Residue replacements in a nanobody designed against MlaB

The target is the putative phospholipid ABC transporter-binding protein MlaB from Morganellaceae.

Target sequence: MGESLIWEKTGQTLILKGALDRDSLLPLWQQKEKLLADIDSINVSKLEYVDSTGLALLVRFKHHMQKRGDKLHFSGIDERLNTLITLYDLQEMIIDS

Starting nanobody, numbered sequentially along the chain: EVQLVESGGGLVQPGGSLRLSCAASGFTFSKTSMSWVRQAPGKGLEWIGRIYTDGDADYNPSLQSLVTISRDNSKNTLYLQMNSLRAEDTATYYCARLRRRFWGPDDYWGQGTTVTVSS

Predicted starting complex, target first:
């Protein structure tokens, strides 16, 4: 099972699965406008691997929603992912609004 | 069909508390973000907050100290707890399924429940 990224939309939540990293994120980025039009949250509980480039994509998605006067909520952040967010000094950009 | 039915409004004294409920049907409530909005007599709509499917909520900063939004996905019910109520909190309170923080064509609204804060 490679380091692919898979996603599905359930209601207003985008669920990410697999790896979100430099090598896997491009297809998700290419669909940014379509995906963000209909969601208010991204669930990351099923991500097995995330690197700093993957986290930067999530920050970019959050910023995109903020420019439209709205918020993008992140759910399913476990201890492992929270450690990575802290390591990259991104708590305010991902966790705090 | 989507139905949202608010309840729990009524007369409350200044400084009092009240919990509003919203019964939801016709959609998968547990997968849907929900919002509360209010309208004071003669005023425009004021967004109160939104609760996500995981139970976290965002609030209008001007109301954040007065309100708490919660949900019970097993009962398809949305709640608004209001504390330290003031006369200016007199309004019709709506349960809503809003796609965004601002209202639009694909939104669903309840009929509203009226809260009157008066001695």
């Amino acid at each position: 099972m490679g380091e692919s990224l898979i996603w599905e939309k359930t209601g207003q939540t985008l669920i990410l699965k697999g790896a979100l990293d430099r090598d896997s994120l491009l297809p998700l980025w290419q669909q940014k406008e379509k995906l963000l039009a209909d969601i208010d949250s991204i669930n990351v509980s099923k991500l097995e691997y995330v690197d700093s480039t993957g986290l930067a994509l999530l920050v970019r998605f959050k910023h995109h929603m903020q420019k439209r006067g709205d918020k993008l909520h992140f759910s399913g952040i476990d201890e492992r992912l929270n450690t990575l967010i802290t390591l990259y000094d991104l708590q305010e950009m991902i966790i705090d609004s | 069909e989507v139905q949202l039915v608010e309840s729990g409004g009524g007369l409350v004294q200044p400084g009092g508390s009240l919990r509003l409920s919203c019964a939801a049907s016709g959609f998968t409530f547990s997968k849907t973000s929900m919002s509360w909005v209010r309208q004071a007599p003669g005023k425009g709509l004021e967004w109160i907050g939104r609760i996500y499917t995981d139970g976290d909520a965002d609030y209008n900063p001007s109301l954040q100290s007065l309100v708490t939004i919660s949900r019970d996905n097993s009962k398809n019910t949305l709640y608004l707890q209001m504390n330290s109520l003031r006369a200016e909190d007199t309004a019709t309170y709506y349960c809503a399924r809003l796609r965004r923080r601002f209202w639009g064509p694909d939104d669903y609204w309840g009929q509203g429940t009226t809260v009157t804060v008066s001695s």

All structures and effects described here come from computing and comparing models of the complex, not from measurement.

1. The first mutant changes R to I at position 100, in CDR3 of the starting nanobody, which is the initial reference. The arginine forms a salt bridge with target D70, hydrogen bonds to the backbone of target A37 and lies near the like-charged target R68. Predicted affinity is lower, and the arginine stays. The mutant cannot be placed reliably, but isoleucine could supply neither polar interaction, which may explain the loss.

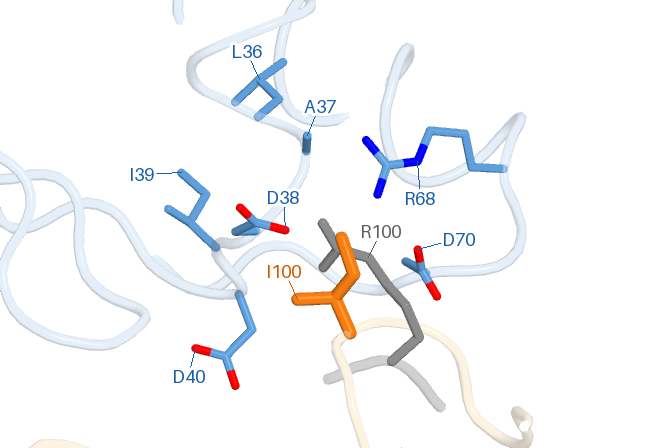
R to I at position 100 near target A37, R68 and D70, with the old side chain gray, the new one orange and target residues blue. These views use one predicted model apiece and draw its polar contacts as dashes; some don't hold up in repeat predictions, and the text doesn't count them.

2. The replacement R to G at position 100 removes the side chain that reaches target A37 and D70. This is expected to hurt, and the reference stands. The model gives no dependable arrangement of the complex. Since glycine adds no bulk, missing arginine contacts are a likelier common cause of these two results than crowding.

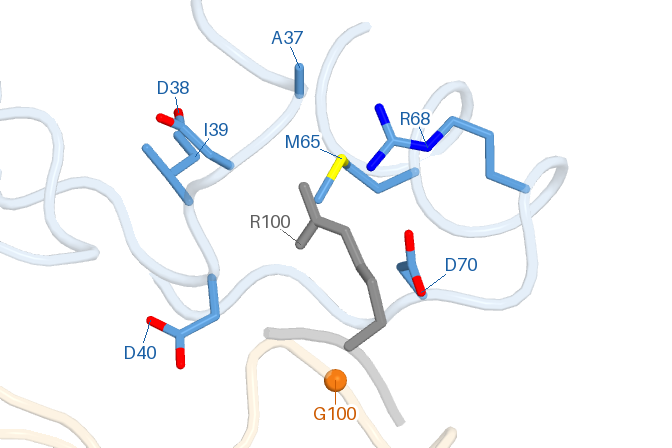
R to G at position 100, with target A37, R68 and D70.

3. This mutant combines D to N at position 54, in CDR2, with R to S at position 99, in CDR3. The aspartate hydrogen bonds to target H73, and the arginine pairs with target D38. Together they are predicted to impair binding and are dropped. The new contacts are uncertain. Serine cannot form the salt bridge, though either replacement could be responsible.

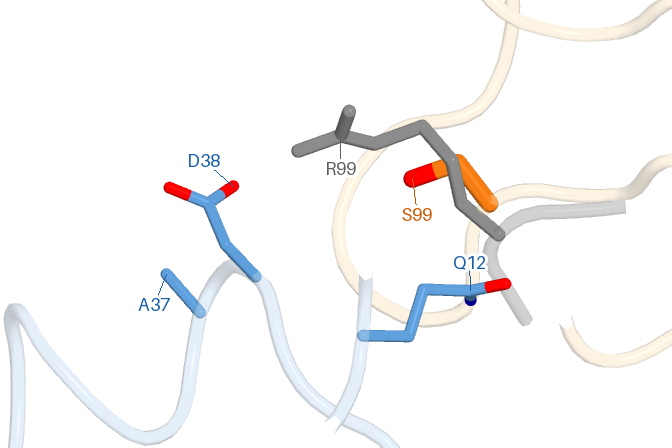
R to S at position 99, overlaid on the reference pose beside target Q12, A37 and D38.

4. With R to W at position 100, a large aromatic group replaces the charged partner of target D70. The mutant has lower predicted affinity and is set aside. Its position on the target is unresolved, but the result suggests that size cannot substitute for the charge and hydrogen bonding of arginine.

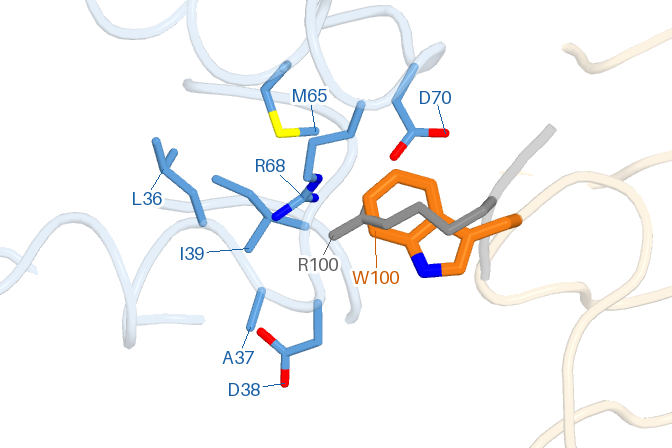
R to W at position 100, among target A37, M65, R68 and D70.

5. The replacement D to E at position 54 lengthens the acidic side chain that rests against target H73 and hydrogen bonds to it. It is predicted to impair binding, so aspartate is retained. No trustworthy pose emerges. Because the charge is unchanged, the position may be sensitive to reach and geometry.

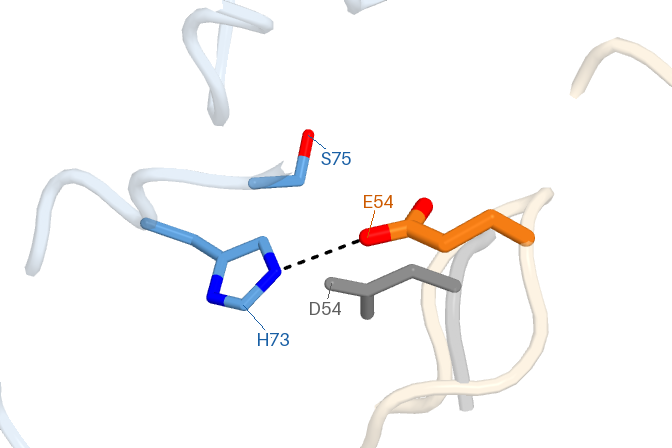
D to E at position 54, beside target H73 and S75.

6. Here K to N at position 31, in CDR1, accompanies R to K at position 100. The original lysine lies against target T10, while the arginine engages target A37 and D70. Predicted affinity falls, and neither is kept. The binding geometry is uncertain. Lysine at position 100 preserves charge but offers fewer hydrogen bonding options than arginine, a possible cost that cannot be separated from the change at position 31.

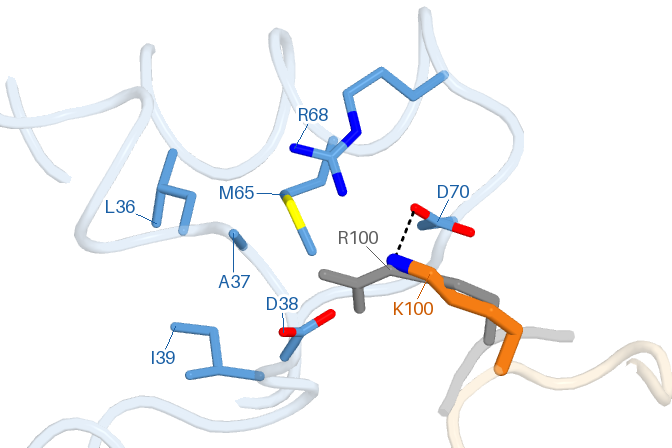
R to K at position 100, with target A37, I39 and D70.

7. Two CDR2 replacements come together, T to A at position 53 and D to H at position 56. The threonine only grazes target T13, and the aspartate sits against target H73. Predicted affinity is higher, and this mutant becomes the reference. Binder A53 remains marginal, whereas binder H56 keeps the contact with target H73 and also reaches target D96. An imidazole plausibly suits this acidic neighbour better than a carboxylate does, although the alanine may contribute.

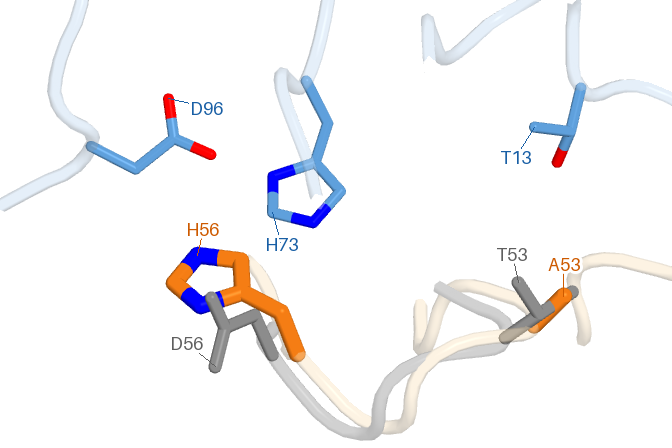
D to H at position 56 and T to A at position 53, with target T13, H73 and D96.

8. The next mutant carries K to D at position 31 and F to Y at position 102, in CDR3. The lysine contacts target T10, and the phenylalanine makes only glancing contact with target R68. The pair is expected to help, and both enter the reference. Binder D31 and Y102 touch the same neighbours much as their predecessors do, so the contacts do not explain the gain.

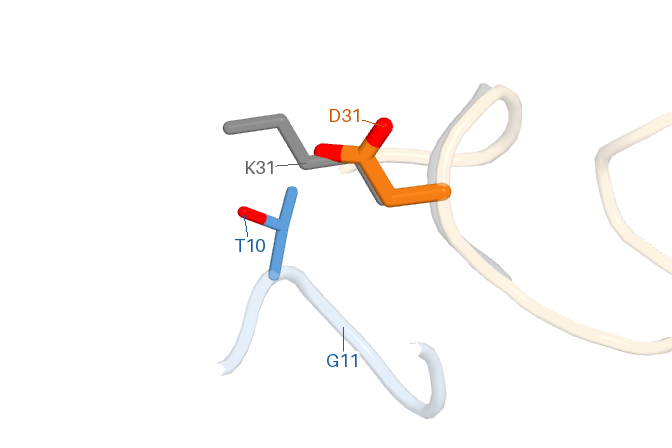
K to D at position 31, next to target T10 and G11.

9. Adjacent CDR3 residues change, R to M at position 99 and R to Y at position 100. In the current reference they form salt bridges with target D38 and D70, respectively, and the second also bonds to the backbone of target I39. The combination is predicted to impair binding and is discarded. Methionine lies against target D38, while tyrosine touches target A37, D38 and D70 and hydrogen bonds to the A37 backbone. These neutral contacts apparently do not compensate for two lost charge pairs.

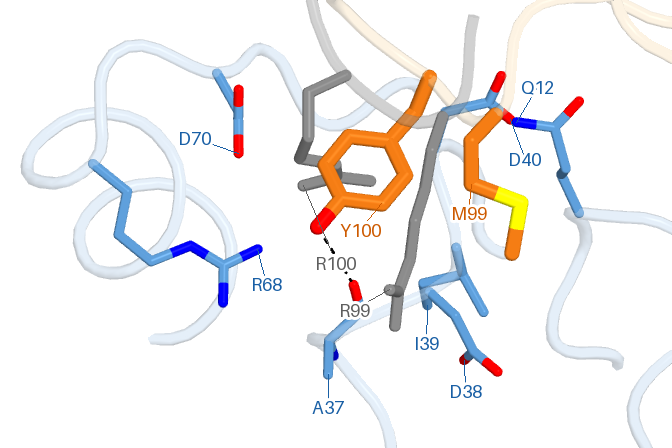
R to Y at position 100 and R to M at position 99, with target A37, D38 and D70.

10. This mutant has S to T at position 33, in CDR1, and R to S at position 101, in CDR3. Binder S33 hydrogen bonds to target Q12 and D40, and binder R101 uses its backbone to bond to target D70. Predicted affinity is lower, leaving the reference unchanged. Both new residues preserve those bonds, and S101 adds another to target D70. However, binder R50 loses its salt bridge with target D70, and binder R100 its bond to target I39, which may outweigh the local addition.

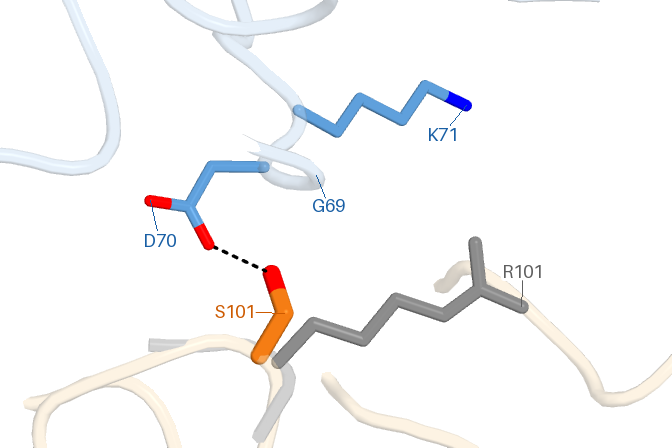
R to S at position 101, beside target G69, D70 and K71.

11. The replacement D to N at position 54 is now paired with R to E at position 100. The aspartate contacts target H73 and S75, and the arginine engages target I39 and D70. This is expected to hurt severely and is not carried forward. No reliable pose is obtained. Charge reversal beside target D70 would probably turn attraction into repulsion, though the asparagine may share the blame.

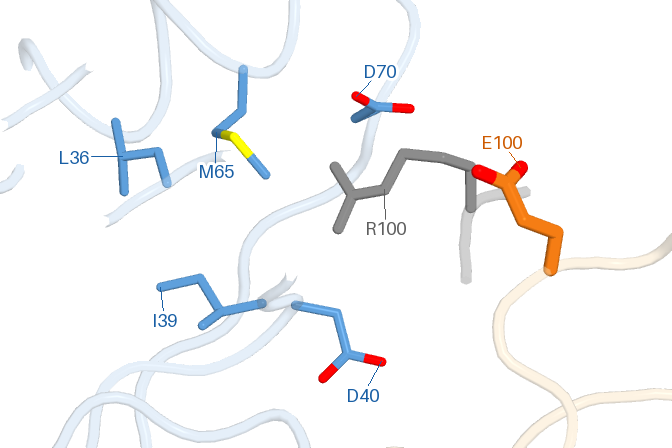
R to E at position 100, near target I39, D40 and D70.

12. A single CDR1 replacement, T to Y at position 32, alters a residue that just brushes target Q12. It is predicted to improve binding and joins the reference. The tyrosine lies against both target G11 and Q12. Its ring probably covers a stretch of this loop that threonine is too short to reach, where glycine leaves the backbone accessible.

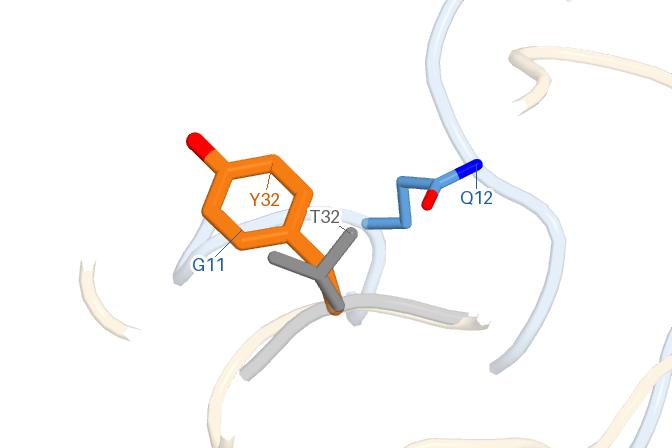
T to Y at position 32, with target G11 and Q12.

13. This mutant combines H to D at position 56 with R to L at position 101. The histidine touches target H73 and D96, and the arginine's backbone bonds to target D70. Predicted affinity is much lower, so the reference is retained. Leucine keeps the backbone bond, but the aspartate no longer reaches target D96. Binder R100 also loses contacts with target I39 and M65 and sits near target R68. These changes may together outweigh a salt bridge gained between binder R50 and target D40.

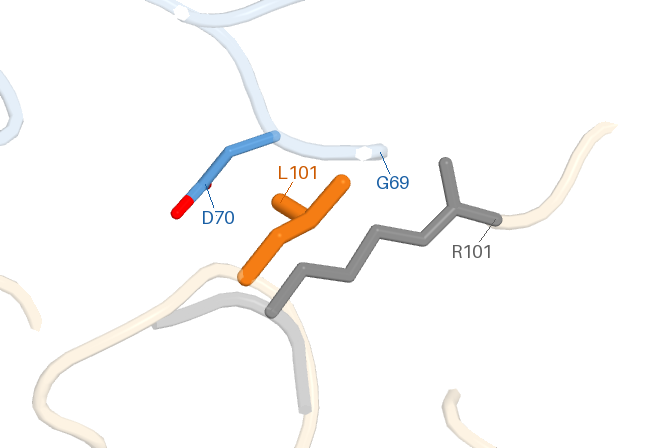
R to L at position 101, beside target G69 and D70.

14. In CDR2, R to Y at position 50 comes with A to T at position 53. The arginine pairs with target D70, while the alanine scarcely meets target T13. The two are predicted to impair binding greatly, and neither is adopted. Tyrosine hydrogen bonds to target Q12 and D40, and threonine stays peripheral. The salt bridge disappears, as do the contacts of binder R101 with target D70 and binder R100 with target M65. A weakened hold around D70 is a plausible cause, although the replacements are not tested separately.

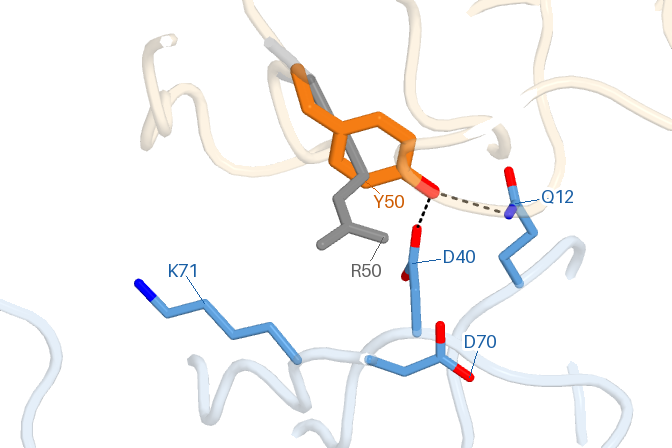
R to Y at position 50, among target Q12, D40, D70 and K71.

15. Here S to A at position 33 is joined by H to D at position 56. The serine bonds to target Q12 and D40, and the histidine rests against target H73 and D96. Predicted affinity drops sharply, and the mutant is rejected. Its contacts cannot be assigned with confidence. Alanine lacks the hydroxyl that bonds to target D40, and aspartate may be repelled by target D96, so both could contribute.

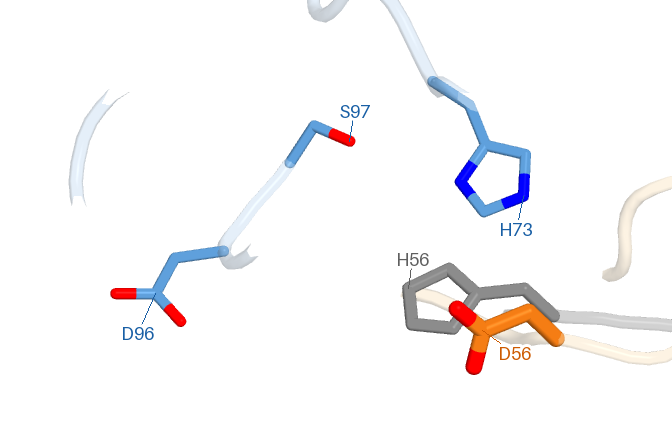
H to D at position 56, with target H73, D96 and S97.

16. The replacement Y to H at position 52, in CDR2, accompanies R to N at position 100. The tyrosine lies across target D40 and H73. The arginine now bonds to the backbone of target L36 and I39, touches M65 and pairs with D70. The pair is expected to hurt, and the reference holds. Histidine keeps both neighbours and adds a hydrogen bond to target D40, but asparagine hardly reaches target D70. Binder R50 and Y102 gain contacts, apparently too little to offset the missing arginine, though the histidine's own effect is unknown.

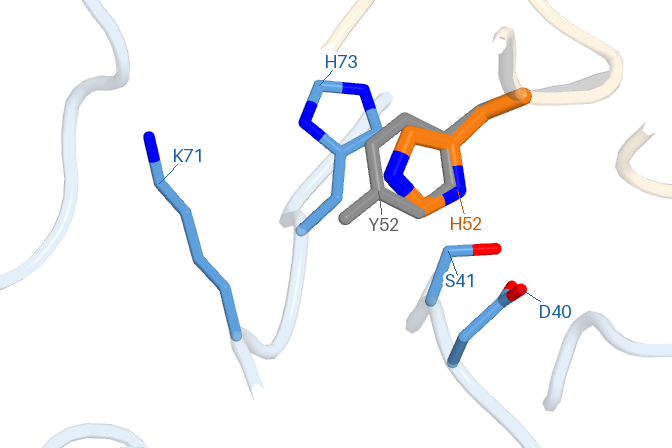
Y to H at position 52, near target D40, K71 and H73.

The best design is mutant 12, with a predicted affinity far higher than that of the starting nanobody and a confidently modelled interface. It differs from the start by carrying D31, Y32, A53, H56 and Y102.

Final sequence: EVQLVESGGGLVQPGGSLRLSCAASGFTFSDYSMSWVRQAPGKGLEWIGRIYADGHADYNPSLQSLVTISRDNSKNTLYLQMNSLRAEDTATYYCARLRRRYWGPDDYWGQGTTVTVSS

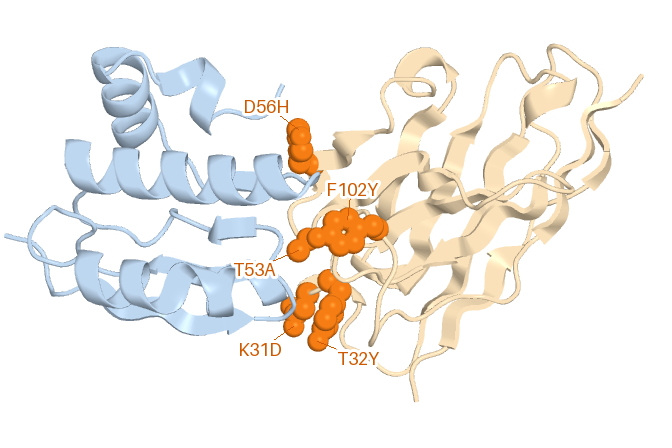
The final complex, with the target pale blue, the binder pale orange and the side chains that differ from the start as orange spheres.

The predictions favor a binder that meets the acidic residues of MlaB with long, positively charged side chains: R99 for target D38, and R50 and R100 for target D70. The evidence is strongest at position 100, where arginine also bonds to the target backbone and every mutant lacking it has lower predicted affinity. Binder R101 adds a backbone bond to target D70.

Around this charged centre, the models favor tyrosine at position 32 against target G11 and Q12, the only gain traced to a single replacement, and a short acidic side chain at position 54 beside target H73. With support only from paired replacements, they also favor a small hydroxyl side chain at position 33 for target D40, tyrosine at position 52 over target D40 and H73, and histidine at position 56 against target H73 and D96. Binder D31, A53 and Y102 accompany predicted gains without a clear structural explanation.

The changes to avoid, by these predictions, are neutralising or reversing the arginine charges, lengthening the acid at position 54 and returning an acid to position 56. Added hydrogen bonds are a poor guide here, since mutants that gain them while giving up a salt bridge to target D70 are all expected to bind more weakly.